How does a binder grip a surface where greasy side chains lie among charged ones? That is the problem posed by this site on thiol reductase thioredoxin from Bacillales. Its helices mix hydrophobic residues with several glutamates and an arginine, while a neighboring loop and strand offer backbone for hydrogen bonding. The binder here is a nanobody. All structures and outcomes below are computed predictions, untested by experiment.

Target sequence: MISITTLEQFEEAIRQDKPALVKFQAGWCPDCTRLDMFIGPIQEQFDGYTWYDIDRDVLPEVAEAYDVRGIPSLLVFKDGEKTAHLHSAHAKTPDQVTEFLTSLER

Starting nanobody: QGQLVESGGGLVQPGGSLRLSCADAGDISKSFRTAWYRQAPGKERELVARIILGVTINYADFVKGRFTISRDNAKSTLYLQMNSLKPEDTAMYYCARSTPRNVNKYYWGQGTRVTVSA

Predicted starting complex, target first:
């Protein structure tokens, strides 16, 4: 997973033709740590995305602009457009994340 | 939404100053990017200065500290203070913005003309 720490890196990531999957997280977040434990196999299964992470405390203006209310949240971008948003309430288990990503491919 | 109206252009001597304004009928504070572009006759439109998410400011290299971009969210207005103007700054100046939903979709003003000549 590629870390985004600047606004310029965020812009570059979301403008690409290949879909960008952006995880919003923080080091103090227990649910974020749990997601990190299970996300590896899912990331390998869904390699049609470039996977990024953002610490919401490093780039709070991005989290605010995209209405990231809870963490972890998974947002999908293509060609500068936000195309999907998995809210943290629905990002608790491997099945929830896998179902979300599978639904985007239909 | 998306209507932008520039003002403040005009004729000025080299070394002079102008302040451009761009009034946004919508809410400029909801912008992903707000920017000034310029286009001289026979040239492509080029970035002058931009504000991203109200926090990051970038200037084109040719600005070299002469211009300052700013934004007044309460007035929904973007500004460009232009100092030490040169003949090569002669161009039509356009205001532009985008929103978080699609950062590549720009809304443009009609432009305001700046002419720098002796």
């Amino acid at each position: 997973m590629i870390s985004i720490t600047t606004l310029e890196q965020f812009e570059e990531a979301i403008r690409q033709d290949k879909p960008a999957l952006v995880k919003f997280q923080a080091g103090w977040c227990p649910d974020c740590t749990r997601l990190d434990m299970f996300i590896g196999p899912i990331q390998e299964q869904f390699d049609g995305y470039t996977w990024y992470d953002i610490d919401r405390d490093v780039l709070p203006e991005v989290a605010e602009a995209y209405d990231v209310r809870g963490i972890p949240s998974l947002l999908v971008f293509k060609d500068g457009e936000k195309t999907a948003h998995l809210h943290s309430a629905h990002a608790k288990t491997p099945d929830q994340v896998t179902e979300f990503l599978t639904s985007l491919e239909r | 939404q998306g209507q932008l109206v520039e003002s403040g252009g005009g004729l000025v001597q080299p070394g002079g100053s102008l302040r451009l304004s761009c009034a946004d009928a919508g809410d400029i504070s909801k912008s992903f990017r707000t920017a000034w572009y310029r286009q001289a006759p026979g040239k492509e439109r080029e970035l002058v200065a931009r504000i991203i998410l109200g926090v990051t400011i970038n200037y084109a290299d040719f600005v070299k500290g002469r211009f300052t971009i700013s934004r007044d969210n309460a007035k929904s207005t973007l500004y460009l203070q232009m100092n030490s103007l040169k003949p090569e700054d002669t161009a039509m100046y356009y205001c532009a913005r985008s929103t978080p939903r699609n950062v590549n979709k720009y809304y443009w003003g009609q432009g305001t003309r700046v002419t720098v000549s002796a």

Residues are numbered sequentially along each chain, without an antibody numbering scheme. Every swap is in the nanobody, and each variant is compared with the template, the best design up to that point.

What does I52L do in CDR2? Computed binding goes up sharply, and this variant becomes the template. Isoleucine rests against target L7, whereas leucine reaches both L7 and E8. Nearby, binder R50 gains a salt bridge with target E11, binder T56 meets target L7, and binder N58 hydrogen-bonds to target E8, although binder R101 loses a backbone bond to target K82. Moving the side chain's branch one carbon outward seems to let the whole loop settle against the helix.

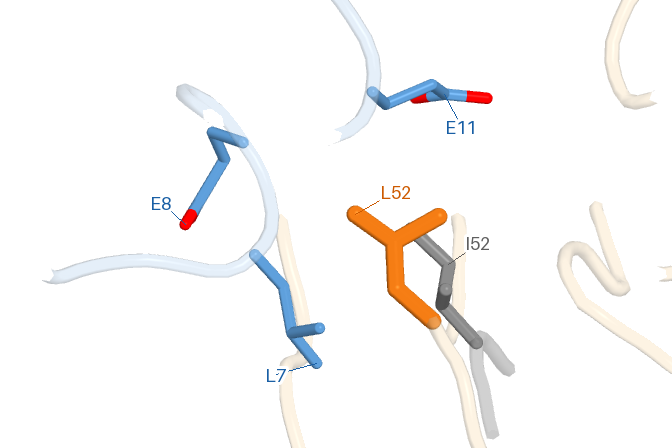
I52L beside target L7, E8 and E11, with the old side chain in gray, the new one in orange and target residues in blue. Each close-up shows one of several predicted models, with close polar atoms joined by dashes; the text follows the consensus of the predictions, so the two can differ.

What if L52I and L53I in CDR2 are combined with P100L in CDR3? The variant scores below the template. I52 only grazes target L7, and the new contacts of binder R50, T56 and N58 disappear. I53 loses target V62 and A65, while L100 adds A65. The weakened CDR2 contacts are the likely cause, though the three effects cannot be separated here.

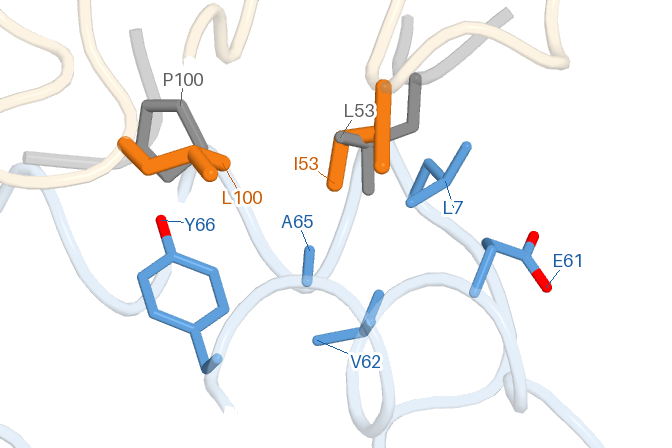
L53I and P100L with target L7, E61, V62, A65 and Y66.

How does R101Q fare in CDR3? Computed binding is essentially unchanged, so the template stays. Arginine only brushes target G80, E81 and K82, while glutamine hydrogen-bonds to the K82 backbone through both its main chain and its side chain. Such bonds may do little more than replace bonds to water.

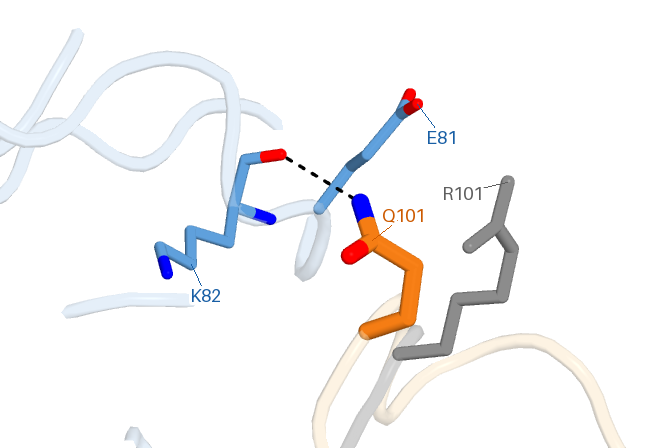
R101Q beside target E81 and K82.

What follows from removing a methyl group in CDR2 with T56S? Computed binding goes down. Serine still lies against target L7 and adds a hydrogen bond to target E8, so the contacts do not explain the loss. Threonine's methyl may improve the fit or steady the loop.

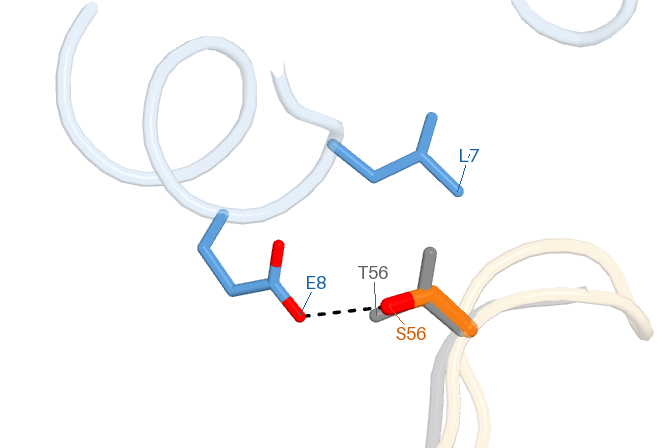
T56S next to target L7 and E8.

And if L52G removes a side chain altogether? This variant scores far below the template, with no reliable bound arrangement predicted. Glycine cannot replace leucine's contacts with target L7 and E8, and it probably loosens CDR2 as well.

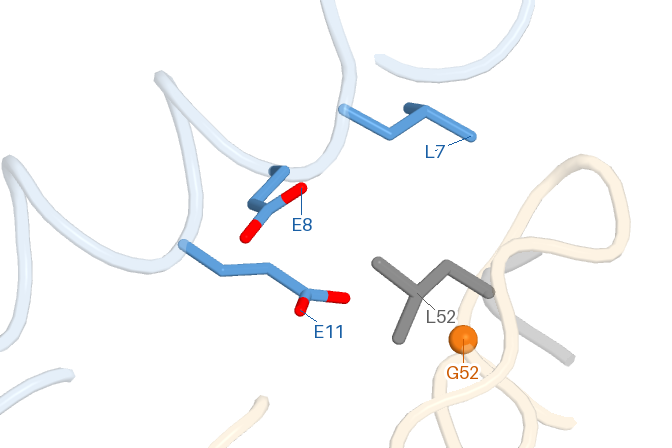
L52G with target L7, E8 and E11.

What happens when F32L and R33W in CDR1 accompany L52I? Computed binding goes down steeply, and the nanobody's placement becomes uncertain. In the template, F32 lies against target F10 and E11, and R33 forms a salt bridge with E11. Isoleucine is already the poorer choice at position 52, so the cost of either CDR1 swap is unknown.

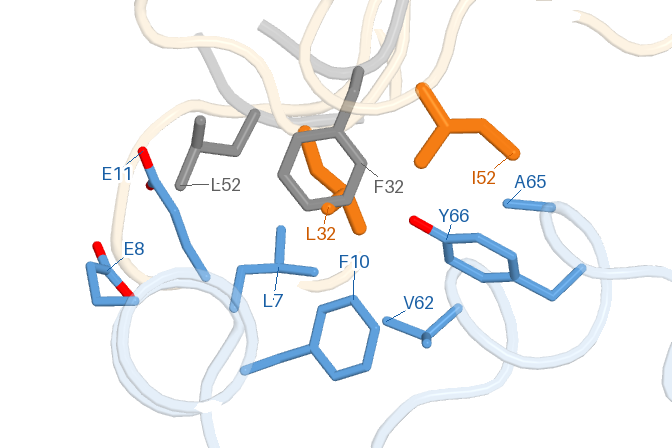
F32L and L52I among target residues including L7, E8, F10 and E11.

How does an extra carbon in CDR3, through V103I, compare? It scores below the template. Valine contacts target I14 and G80. Isoleucine keeps these and the backbone bond to G80, and also reaches target E11 and R15. However, binder N104 loses its hydrogen bond to the R15 backbone, and binder Y106 loses its bond to R15 too. The added bulk may disturb its neighbors.

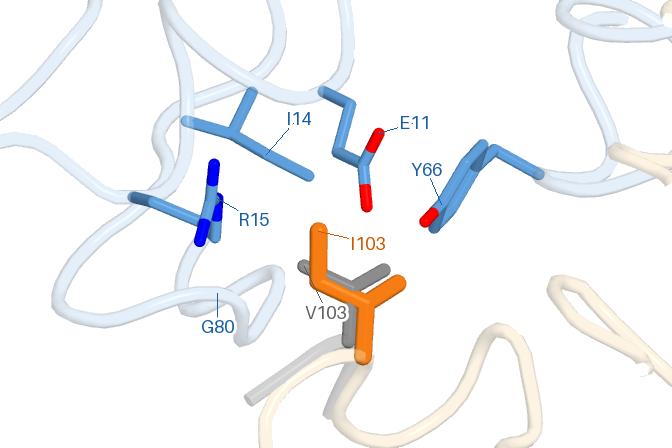
V103I amid target E11, I14, R15, Y66 and G80.

What does shortening a CDR2 side chain with L53V do? Computed binding goes down a long way, leaving no dependable model of the complex. Leucine spans target L7, E61, V62 and A65, linking two helices. Valine probably lacks the reach, which agrees with the contacts lost earlier by isoleucine, another residue branched close to the backbone.

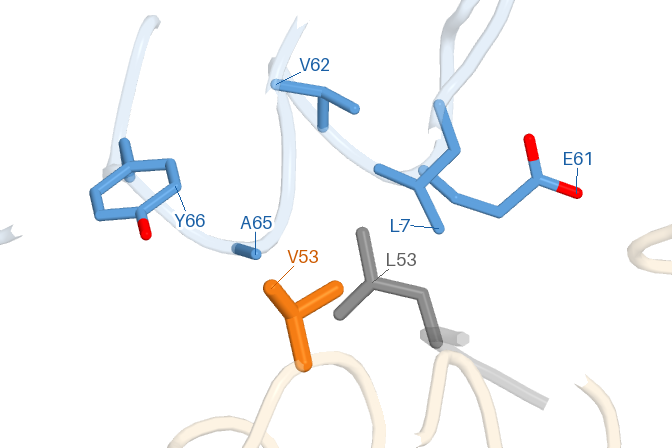
L53V facing target L7, E61, V62, A65 and Y66.

What comes of reversing a CDR1 charge with R33E? Computed binding goes up, and E33 joins the template. Arginine forms a salt bridge with target E11 but sits near the positive target R15. Glutamate gives up that bridge and is itself close to the negative E11. Meanwhile, binder R101 regains its backbone bond to target K82, and the backbone of binder V103 bonds to R15, though binder L52 loses target E8 and binder N104 loses the R15 backbone. One reading is that negative charge suits a region already holding target R15 and binder R50.

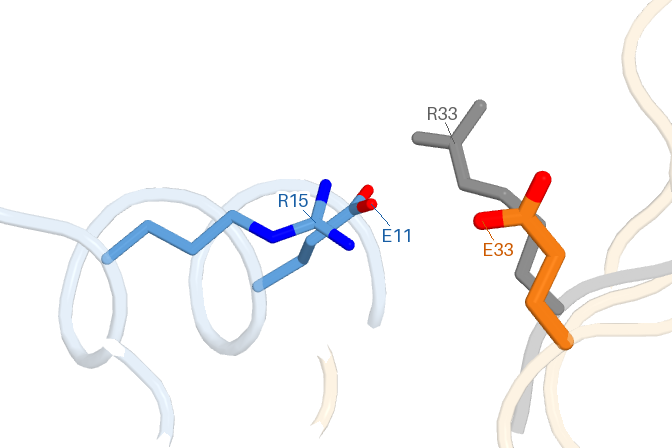
R33E near target E11 and R15.

Where does P100D in CDR3 rank? It scores far below the template, and its binding position cannot be predicted with confidence. Proline sits against target Y66, to which its backbone also hydrogen-bonds. Aspartate frees the backbone and brings a charge to an aromatic surface near target E81, and either change could be costly.

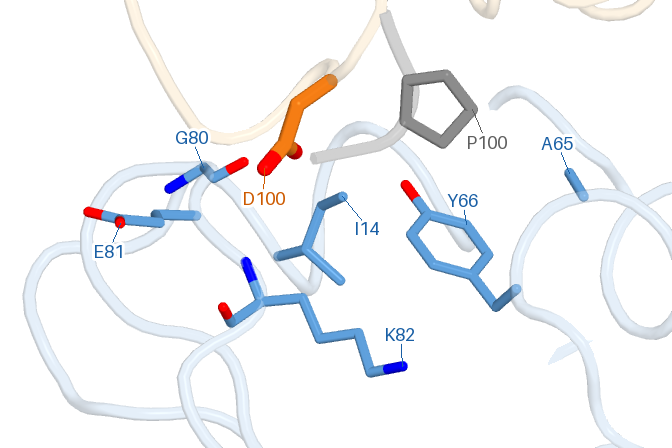
P100D overlaid on the template's pose, with target residues including A65, Y66 and E81.

What about P100K, V103I and N104A together in CDR3? Computed binding goes down heavily, with no trustworthy complex to inspect. Lysine puts a charge where proline meets target Y66, isoleucine adds bulk near target I14, and alanine lacks the amide that can bond to target R15 and the D79 backbone. Any of these may contribute.

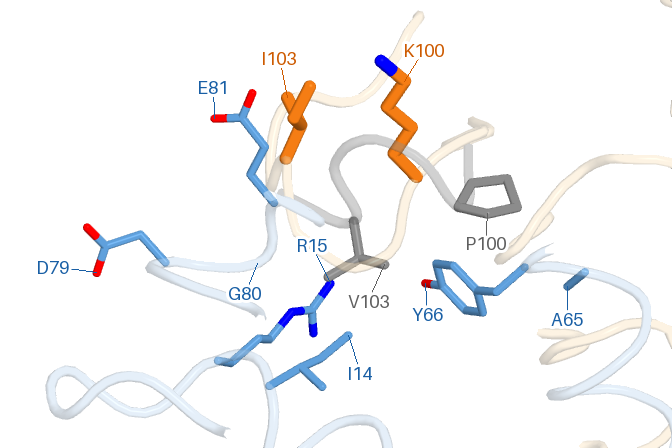
V103I and P100K overlaid on the template's pose, with target residues including I14, R15, Y66 and G80.

Does N58I in CDR2 change the picture? The variant scores about level with the template and is not kept. Asparagine's hydrogen bond to target E8 gives way to isoleucine resting against the same residue, apparently an even trade.

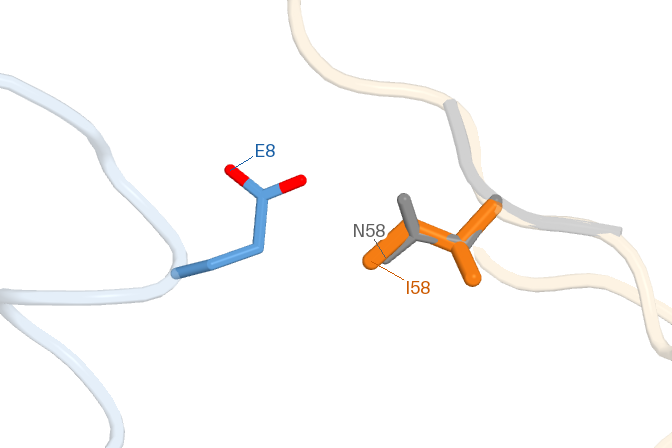
N58I beside target E8.

What does a hydroxyl do in CDR3, as in V103T? Computed binding holds steady, and valine stays. Threonine keeps the contact with target I14 and the backbone bonds to target R15 and G80. It packs less against those two residues but adds a hydrogen bond to the G80 backbone. Its valine-like shape and this bond plausibly offset its greater polarity.

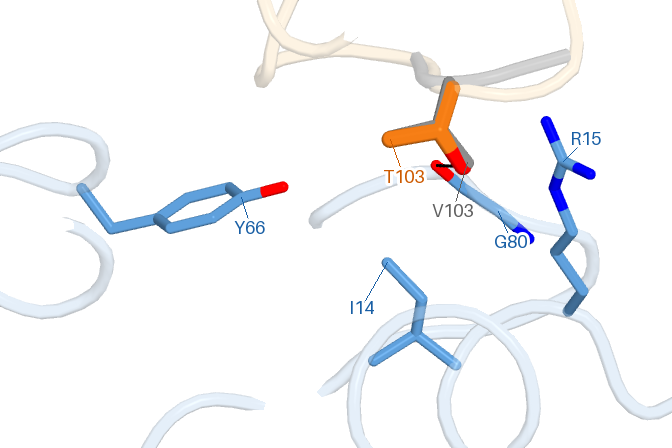
V103T with target I14, R15, Y66 and G80.

And taking a hydroxyl away from CDR3 with Y106F? There is little change in computed binding, and the template keeps tyrosine. The hydrogen bond to target R15 is lost, and phenylalanine makes only glancing contact, which suggests that this bond alone is worth little.

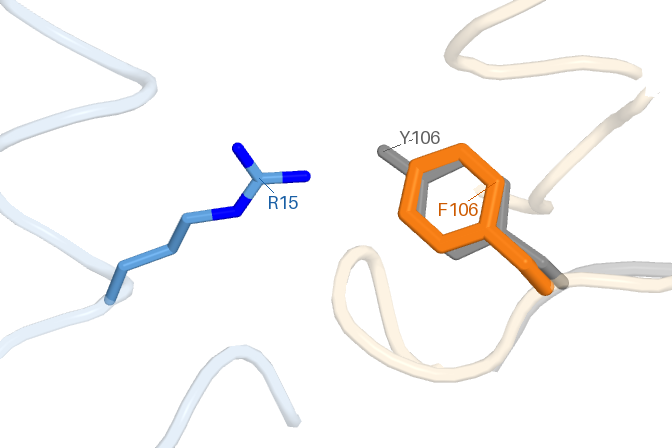
Y106F next to target R15.

How do E33R in CDR1 and N102S and Y106R in CDR3 combine? The variant scores far below the template and has no well-defined placement. It restores the less favored arginine at 33, shortens a residue that lies against target E81, and replaces a hydrogen-bond partner of target R15 with a positive charge. Repulsion from R15 is a reasonable guess, but the swaps are not tested apart here.

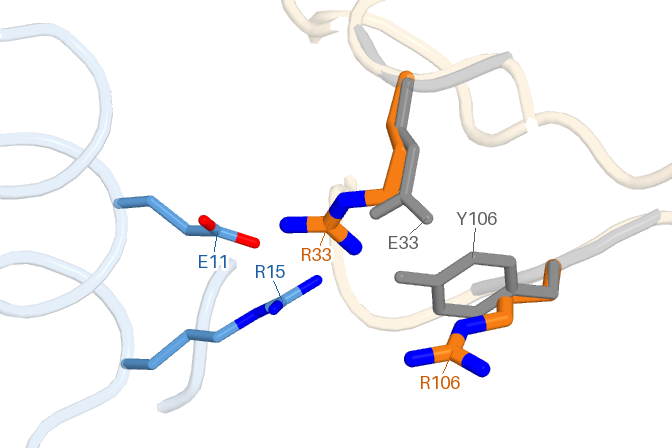
E33R and Y106R overlaid on the template's pose, with target E11 and R15.

What results from P100L, R101Q and N104G in CDR3? The variant scores above the template, and all three swaps carry forward. L100 keeps proline's interactions with target Y66 and adds target A65. Q101 adds a side-chain bond to the backbone of target K82. G104 gives up hydrogen bonds to target R15 and D79, and binder R50 is no longer close to R15. Broader hydrophobic contact and a more adaptable loop may work together. No single swap can take the credit, since R101Q alone makes no difference on an earlier template and the others are never isolated.

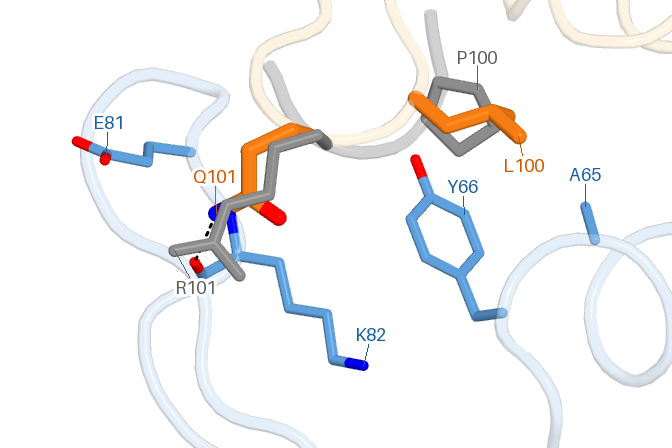
P100L and R101Q with target A65, Y66, E81 and K82.

What if E33I removes the charge at this CDR1 position? Computed binding goes down. Isoleucine ends the like-charge pairing with target E11 but hardly contacts it, and binder V103 loses its backbone bond to target R15. Because glutamate outscores both arginine and isoleucine, its negative charge may be useful in itself, although it forms no salt bridge with the target.

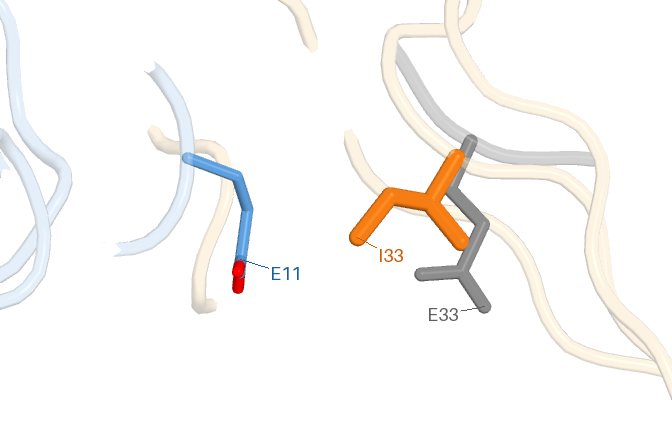
E33I beside target E11.

How does V103I behave now that its neighbor is G104? It scores about the same as the template, which keeps valine. Isoleucine again adds contact with target E11, this time losing its backbone bond to target R15. The earlier penalty may have depended on the surrounding residues, including binder N104.

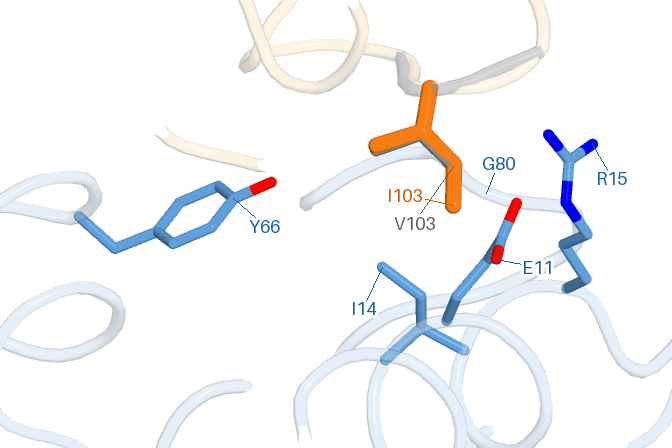
V103I among target E11, I14, R15, Y66 and G80.

What does V103Q do at the same spot? Computed binding goes down sharply, and no convincing complex emerges. Valine fits against target I14, R15 and G80 while its backbone bonds to the latter two. Since threonine is tolerated, polarity alone is an unlikely explanation. Glutamine's longer chain and amide probably fit this space poorly.

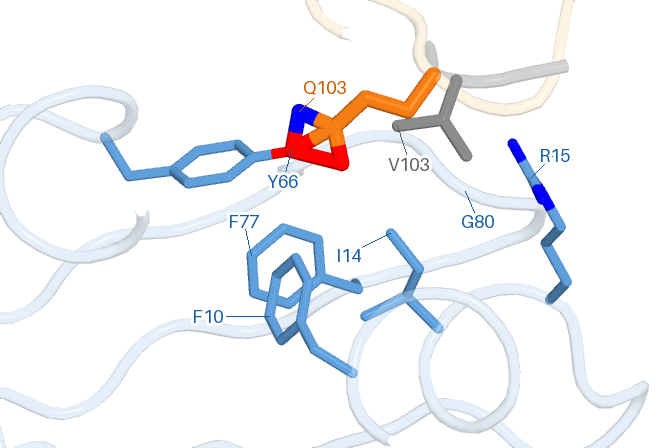
V103Q with target F10, I14, R15, Y66, F77 and G80.

The best design of the series carries R33E, I52L, P100L, R101Q and N104G. It scores far above the starting nanobody, and its interface is predicted with confidence.

Its sequence: QGQLVESGGGLVQPGGSLRLSCADAGDISKSFETAWYRQAPGKERELVARILLGVTINYADFVKGRFTISRDNAKSTLYLQMNSLKPEDTAMYYCARSTLQNVGKYYWGQGTRVTVSA

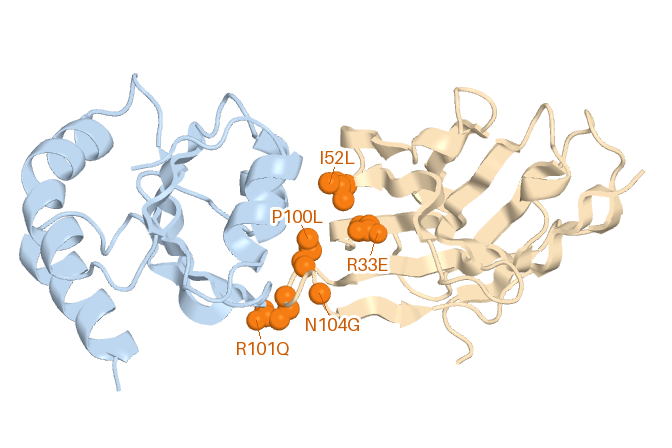
The whole final complex, with the target in pale blue, the binder in pale orange and side chains that differ from the start as orange spheres.

For this target, the predictions favor well-shaped hydrophobic contacts bordered by polar ones. In CDR2 they favor leucine at 52 and 53, covering target L7 and reaching V62 and A65, with threonine preferred to serine at 56. Binder F32 against target F10 and binder R50 paired with target E11 belong to the modelled interface, though neither is tested alone. At 33, glutamate is preferred to arginine or isoleucine.

In CDR3, the predictions favor a nonpolar residue at 100 against target Y66, with the best result from L100 alongside Q101 and G104. They also favor a compact valine or threonine at 103, touching target I14 and bonding to the backbone of target G80. The side-chain hydrogen bonds at binder positions 58 and 106 appear replaceable. The changes to avoid, by these predictions, are glycine or isoleucine at 52, valine at 53, aspartate at 100 and glutamine at 103. Lysine at 100 and arginine at 106 also look risky, but that evidence comes only from combined swaps.